Scientist: The target is a cystatin domain-containing protein from Selenomonas, with this sequence: MQVSAAEAVTQAQPVRVQAAVEHVDGGWAVQQGRTALNRHVKQVFNKALDGLVGADYEPVALLGTQVVAGKNYAILCRITPTVLHPVTHWGVAYVYEDLQGNAKLLEVKDLELGY

The starting design is a 66-residue minibinder: QSADYYIRFKIEDGEITIDLYIPSNFSLSEDDVEEVLQEILEFLLERGVSPKEIEKILKKFLKALQ

Predicted complex (target, then binder):
Amino acid sequence: MQVSAAEAVTQAQPVRVQAAVEHVDGGWAVQQGRTALNRHVKQVFNKALDGLVGADYEPVALLGTQVVAGKNYAILCRITPTVLHPVTHWGVAYVYEDLQGNAKLLEVKDLELGY
Amino acid sequence: QSADYYIRFKIEDGEITIDLYIPSNFSLSEDDVEEVLQEILEFLLERGVSPKEIEKILKKFLKALQ
Repeated sequence: MQVSAAEAVTQAQPVRVQAAVEHVDGGWAVQQGRTALNRHVKQVFNKALDGLVGADYEPVALLGTQVVAGKNYAILCRITPTVLHPVTHWGVAYVYEDLQGNAKLLEVKDLELGY
Repeated sequence: QSADYYIRFKIEDGEITIDLYIPSNFSLSEDDVEEVLQEILEFLLERGVSPKEIEKILKKFLKALQ
């Protein structure tokens, strides 16, 4: 098998991901910058996950919000199962905050487990 | 600068390419992975990518790291 001159100059291959991107998504507003995870969002997250058992969830970044009768949040988090030899992994928590400031966990999408 | 990982983004014909270059003697820590994810998020958010699409891209990326 022959390597072309251009490929012979190429360095080690990177870890690569390619994806086709669609921009239309049900009214989700995009958050800008790494500092989007403010104190209010953290408080909403903590209220929504209060009493959840089986793992510890650490909020890391806000992926977006969606205006409803209230507000939906999509929040990147670290998940550490409450077991003897935990492996921390990544997930996305979807949280609803109503107009009275009550918070409810809608779902958690695991990014590294097959479920 | 030292032998650190770095990331490159490219958009071509509606397709995003994310490349992470890891030096041969470098191991990504958990904090390094978080920083990489936040750089990917910043790029995607600036381009108006939805949470559901971000979810799919991050899942692919984390799988590729394994």

Where do the two meet?

Colleague: Every structure and binding outcome here is a computed prediction, with no experimental measurement behind it. The binder's second strand pairs, backbone to backbone, with the target stretch from Val15 to Val21. Its two helices cover a largely hydrophobic surface that includes target Val17, Val60, Leu63, Trp90 and Leu111. Charged target residues such as Arg16 and Arg78 form salt bridges with acidic binder side chains.

Scientist: What happens in the first round, with Ile16→Glu/Glu55→Ala/Leu62→Val in the binder?

Colleague: Predicted binding is far weaker, so the starting design remains the incumbent, our best so far. Binder Ile16 rests against target Val21, Glu55 hydrogen-bonds to target Tyr94, and Leu62 lies against target Trp90, Leu111 and Glu112. The variant cannot be placed reliably on the target. Lost hydrophobic packing and a lost hydrogen bond are plausible causes, but no single mutation can be blamed.

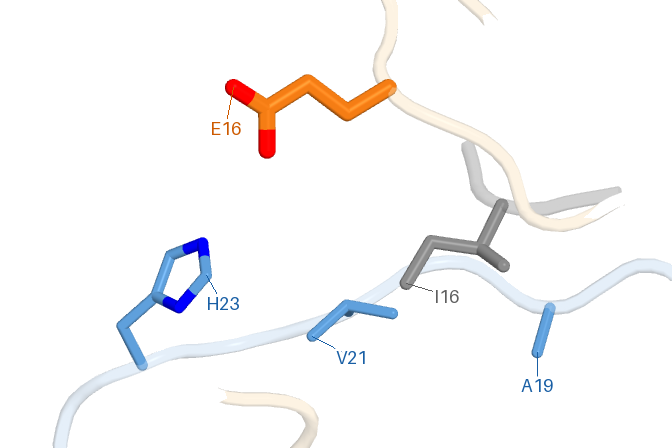
Ile16→Glu is laid onto the earlier design's pose near target Ala19, Val21 and His23, with the old side chain gray, the new one orange and target residues blue. In every panel, a dashed line is a polar contact in that particular model; the discussion ignores those that don't recur across predictions.

Scientist: What about Gln38→Leu, in the first helix?

Colleague: This gives stronger predicted binding and becomes the incumbent. The glutamine only grazes target Val60, whereas leucine settles against target Arg34. Arginine has a hydrocarbon stem beneath its charged tip, which probably suits a nonpolar neighbour. The gain comes even though binder Leu45 loses its contact with target Val30.

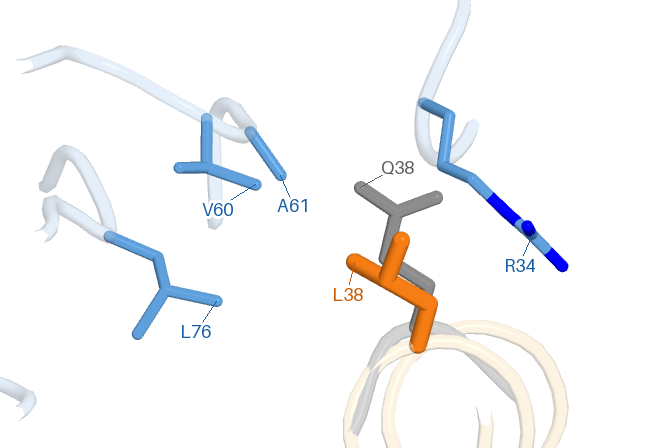
Gln38→Leu is shown with target Arg34, Val60, Ala61 and Leu76.

Scientist: And Glu34→Gln, a turn earlier in that helix?

Colleague: Predicted binding is about the same, and the incumbent stays. Glutamine gives up the salt bridge to target Arg78 but still lies against target Trp90 and also meets Val60. Binder Glu30 picks up a bridge to that arginine, which may compensate. Farther away, binder Lys52 loses its bridge to target Glu107.

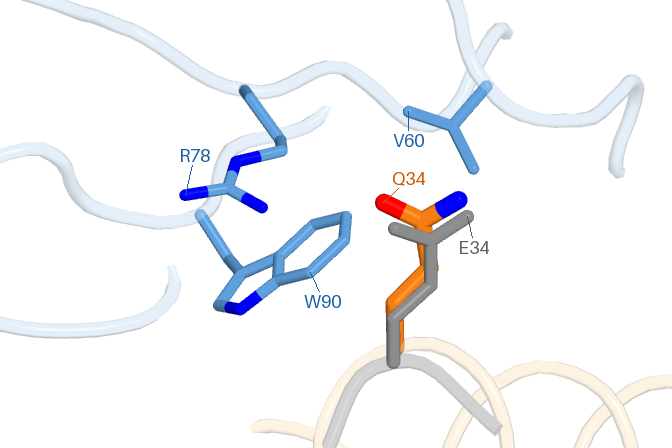
Glu34→Gln appears beside target Val60, Arg78 and Trp90.

Scientist: How does Ile16→Val fare in the second strand?

Colleague: It leaves predicted binding essentially unchanged and is not kept. Valine preserves both the backbone hydrogen bond to target Ala19 and the packing against target Val21. Both side chains are branched, nonpolar and well suited to strands, so isoleucine's extra carbon seems dispensable.

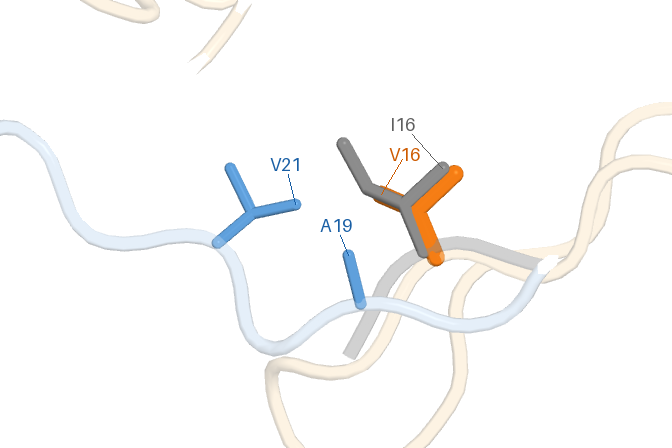
Ile16→Val is drawn with target Ala19 and Val21.

Scientist: What does Ala3→Pro do, in the loop at the binder's start?

Colleague: There is no appreciable change in predicted binding, so alanine stays. Neither residue holds a lasting contact with the target. Elsewhere, binder Glu53 comes near the similarly charged target Glu22, with no evident cost.

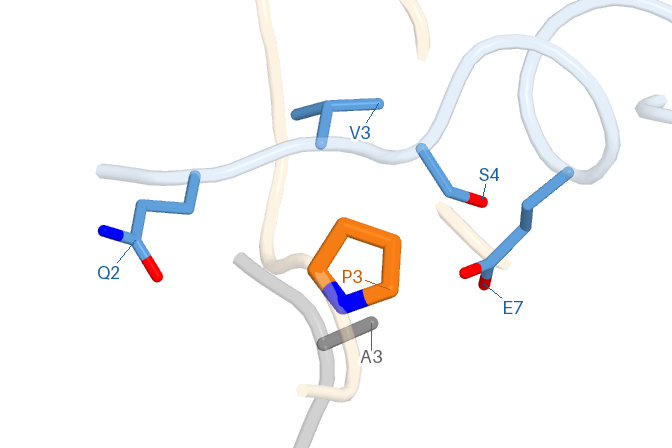
Ala3→Pro is shown with target Gln2, Val3, Ser4 and Glu7.

Scientist: And Lys59→Arg, in the second helix?

Colleague: Predicted binding holds level, and the mutation is set aside. Arginine keeps lysine's contact with target Leu111 and adds a hydrogen bond to the backbone of target Asp110, while binder Glu55 gains a salt bridge to target Lys109. Polar contacts compete with water, which may explain why these bring no net benefit.

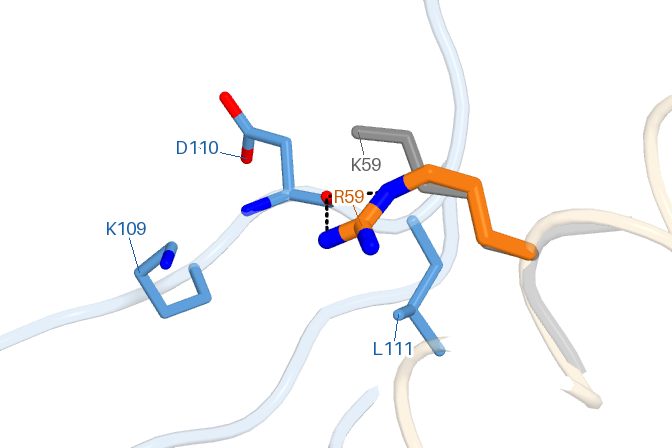
Lys59→Arg appears with target Lys109, Asp110 and Leu111.

Scientist: This round combines Tyr21→Met/Glu53→Met/Ile57→Phe. What comes of it?

Colleague: Predicted binding is weaker, and the incumbent stands. In the binder's second strand, Met21 touches target Pro14 as tyrosine does. In its second helix, Met53 meets target Glu22, where glutamate only brushes target Ala20 and Val21. Binder Phe57 keeps isoleucine's contact with target Ala19 and also reaches Val17. These contacts do not explain the loss, and the three effects cannot be separated.

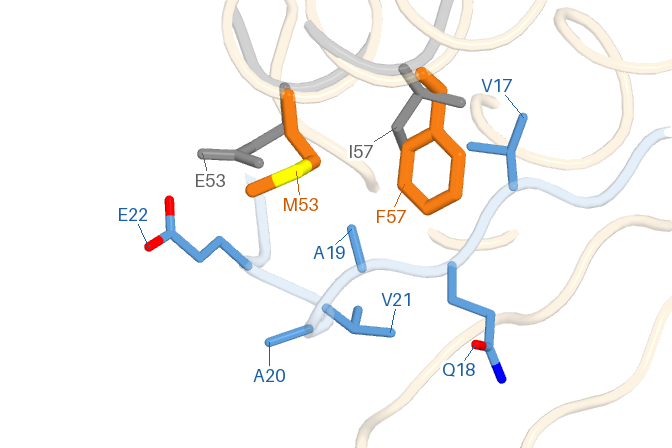
Ile57→Phe and Glu53→Met are shown along the target stretch from Val17 to Glu22.

Scientist: What about Leu45→Gln, late in the first helix?

Colleague: Predicted binding is stronger, so Gln45 joins Leu38 in the incumbent. Leucine simply leans on target Leu63. Glutamine lies against target Val30 and Gln32 and hydrogen-bonds to the backbone of target Gln31, Leu62 and Leu63. Its amide can both donate and accept hydrogen bonds, so it probably satisfies backbone groups that leucine cannot. Binder Asp31 also gains a salt bridge to target Arg78, while binder Pro51 loses touch with target Ala74.

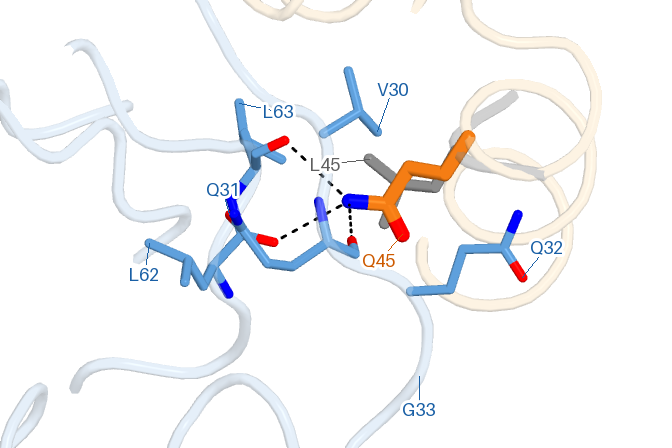
Leu45→Gln is drawn among target Val30, Gln31, Gln32, Gly33, Leu62 and Leu63.

Scientist: How does the second helix take Leu58→Pro?

Colleague: The variant has far weaker predicted binding and is dropped. Binder Leu58 sits against target Leu111, and with proline there is no dependable placement of the binder. Proline lacks the backbone hydrogen that a helix needs, so it probably distorts this helix as well as removing a hydrophobic contact.

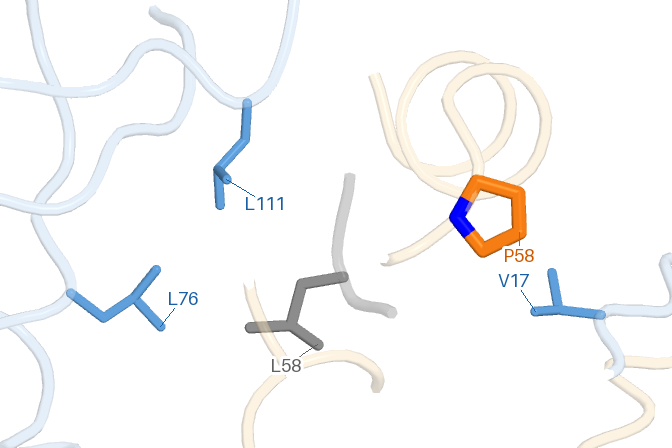
Leu58→Pro is laid onto the earlier design's pose, with target Val17, Leu76 and Leu111.

Scientist: And Asp19→Leu, in the second strand?

Colleague: Predicted binding is much as before, so aspartate stays. Leucine loses the salt bridge to target Arg16 but still packs against that residue and target Pro14. Either the bridge contributes little or nonpolar packing makes up for it.

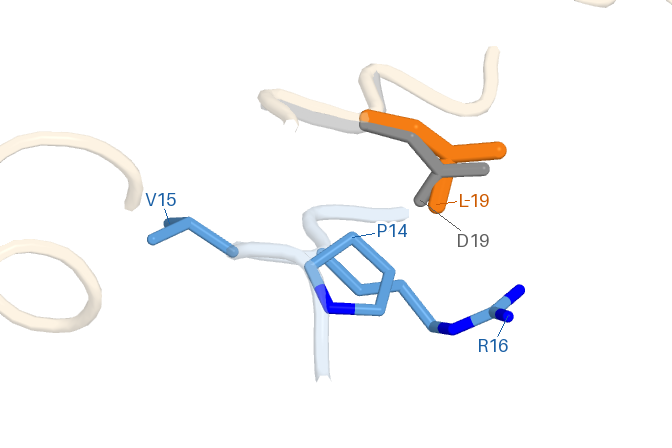
Asp19→Leu appears beside target Pro14, Val15 and Arg16.

Scientist: What follows from Glu46→Leu, in the first helix?

Colleague: It makes no real difference to predicted binding and is not carried forward. Leucine makes fuller contact with target Gln32 than glutamate does, but that polar partner presumably offers little hydrophobic surface to bury.

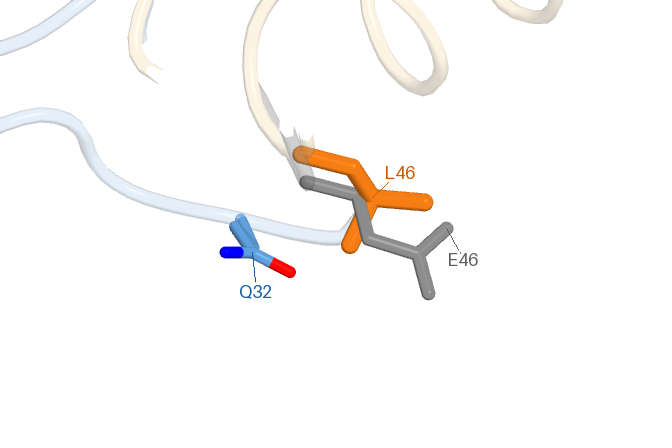
Glu46→Leu is shown with target Gln32.

Scientist: What does Pro23→Lys/Glu34→Gln/Ser50→Gly give?

Colleague: Stronger predicted binding, and all three enter the incumbent. Binder Gln34 keeps the packing against target Val60 and Trp90 and trades the salt bridge with target Arg78 for a hydrogen bond. The other two mutations lie in binder loops. Position 23 has no persistent target contact before or after, and Gly50 gives up serine's faint touch on target His23 and Val24.

Binder Pro51 regains its contact with target Ala74, perhaps because the neighbouring glycine lets the backbone adjust. Glu34→Gln alone is neutral in an earlier incumbent, so the gain may come from the loops or from the combination, but no mutation can take sole credit.

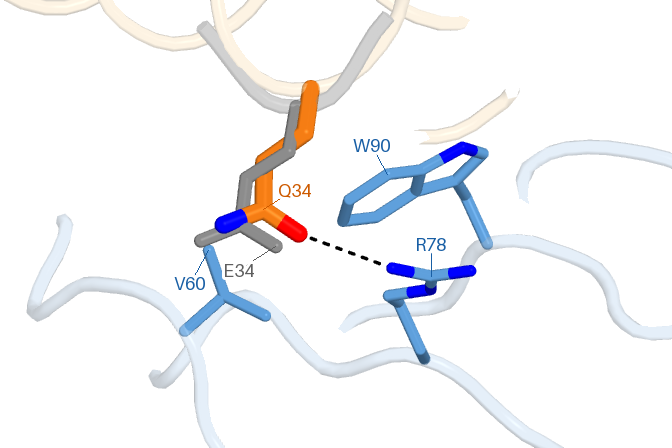
Glu34→Gln is drawn with target Val60, Arg78 and Trp90.

Scientist: How about Tyr6→Val, in the first strand?

Colleague: Predicted binding is about equal, and tyrosine stays. Neither side chain engages the target consistently, which fits the lack of effect.

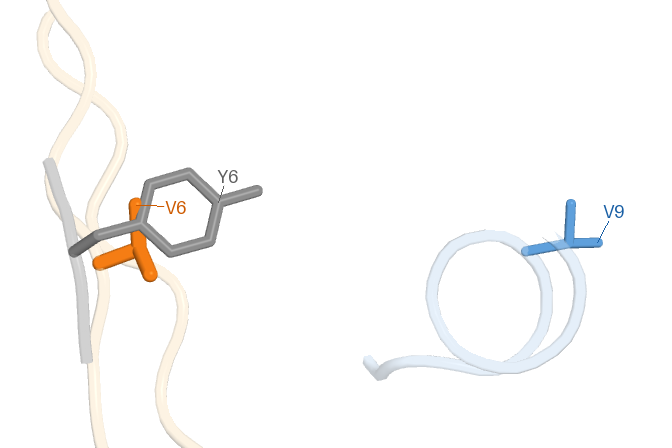
Tyr6→Val appears with target Val9.

Scientist: And Ile54→Arg, in the second helix?

Colleague: Predicted binding becomes far weaker, so the incumbent keeps isoleucine. That side chain packs against target Leu63, whereas arginine hydrogen-bonds to the same residue's backbone. Binder Gln45 loses its bonds to the backbone of target Leu62 and Leu63, and binder Pro51 loses target Ala74.

New contacts appear, including binder Gln45 with target Gly33 and binder Arg47 with target His23, but they do not rescue it. The likely trouble is that a long, charged side chain enters a hydrophobic spot and displaces the glutamine from its partners.

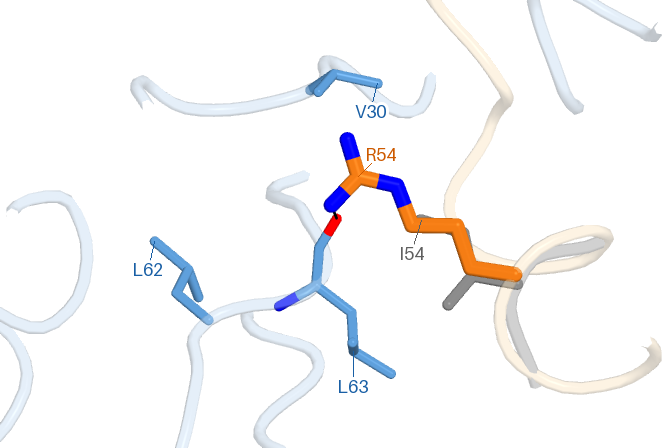
Ile54→Arg is shown with target Val30, Leu62 and Leu63.

Scientist: Ile16→Val comes up again, now on the current incumbent. What happens?

Colleague: Once more predicted binding is unchanged, and isoleucine stays. Valine retains the backbone bond to target Ala19 and the contact with target Val21, and here it also packs against that alanine. The tolerance holds in both backgrounds.

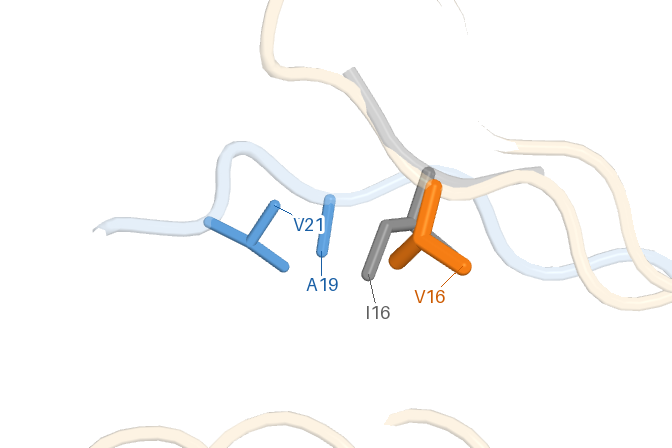
Ile16→Val appears beside target Ala19 and Val21.

Scientist: What about the charge reversal Glu53→Arg, in the second helix?

Colleague: It leaves predicted binding about where it is and is not adopted. Binder Glu53 sits near the negative target Glu22. Arginine removes that pairing but only skims target Ala20, Glu22 and Asp25, while binder Lys52 gains a contact with that aspartate. The repulsion is probably mild, perhaps screened by water.

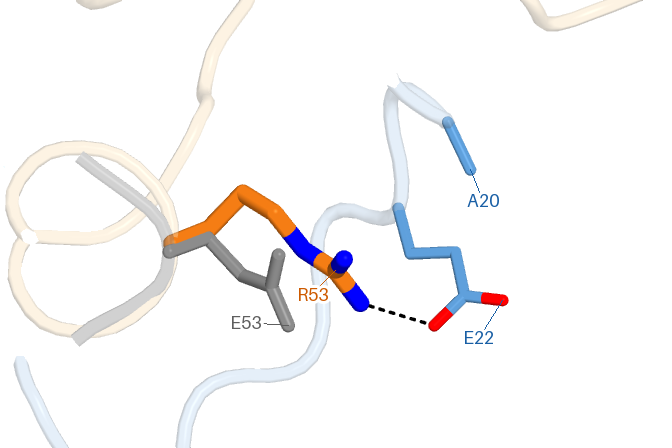
Glu53→Arg is drawn with target Ala20 and Glu22.

Scientist: And Val36→Thr, in the first helix?

Colleague: Predicted binding is comparable, so the incumbent remains. Neither residue makes regular contact with the target. Binder Asp31 loses its salt bridge to target Arg78, which suggests that this particular bridge is dispensable.

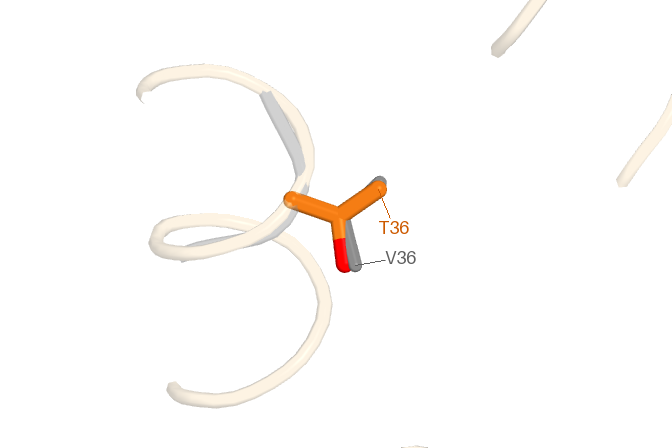
Val36→Thr is shown with no target residue close enough to draw.

Scientist: What does Lys59→Gly do in the second helix?

Colleague: Predicted binding hardly moves, and lysine stays. Glycine loses most of the contact with target Leu111, but binder Glu55 now meets target Val92 and Leu111, and binder Leu58 reaches target Leu76. The neighbours may compensate. With arginine also neutral here, the side chain at position 59 seems to matter little.

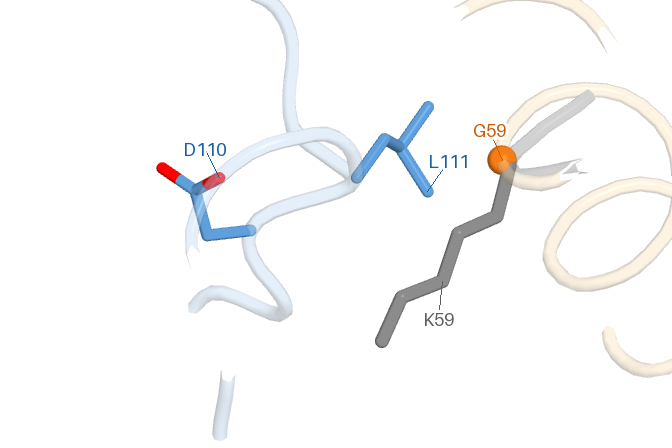
Lys59→Gly appears with target Asp110 and Leu111.

Scientist: How does Leu20→Phe fare in the second strand?

Colleague: Predicted binding matches the incumbent's, so leucine is retained. The backbone hydrogen bond with target Val15 persists, and the ring adds packing against that residue. However, binder Asp19 loses packing against target Arg16, as does binder Glu42 against target Arg34, so the changes may cancel.

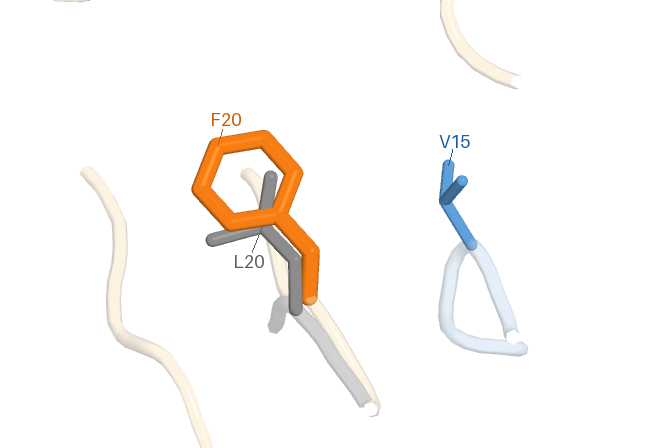
Leu20→Phe is shown beside target Val15.

Scientist: Which design is best overall?

Colleague: It is the one carrying Pro23→Lys/Glu34→Gln/Gln38→Leu/Leu45→Gln/Ser50→Gly. Its predicted binding is far stronger than the starting design's, and its interface is modelled with confidence. Its sequence is: QSADYYIRFKIEDGEITIDLYIKSNFSLSEDDVQEVLLEILEFLQERGVGPKEIEKILKKFLKALQ

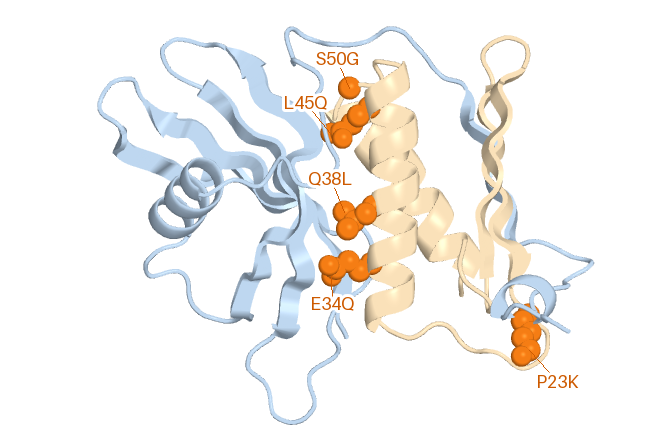
The whole final complex has the target in pale blue and the binder in pale orange, with side chains that differ from the start as orange spheres.

Scientist: So what does this target want from a binder?

Colleague: The predictions favor a strand paired with the backbone of target Val15, Val17, Ala19 and Val21. Its side chains have some freedom: binder position 16 accepts isoleucine or valine, 19 aspartate or leucine, and 20 leucine or phenylalanine.

In the first helix, they favor leucine at 38, against target Arg34 and Val60, and glutamine at 45, whose amide reaches the backbone of target Leu62 and Leu63. Position 34 can offer glutamate or glutamine to target Arg78 and Trp90. Binder Lys23, Gln34 and Gly50 are supported as an improvement only as a set.

In the second helix, the favored design keeps a nonpolar face, with binder Pro51 and Ile54 on target Leu63, Leu58 on target Leu111, and Leu62 on target Trp90 and Leu111. Changing the charge at binder positions 46, 53 or 59 makes little predicted difference.

The predictions argue against arginine at 54 and proline at 58, and against the combinations Ile16→Glu/Glu55→Ala/Leu62→Val and Tyr21→Met/Glu53→Met/Ile57→Phe. Overall, they favor intact helices, nonpolar side chains over the target's hydrophobic surface, and an amide where its backbone offers hydrogen bonds.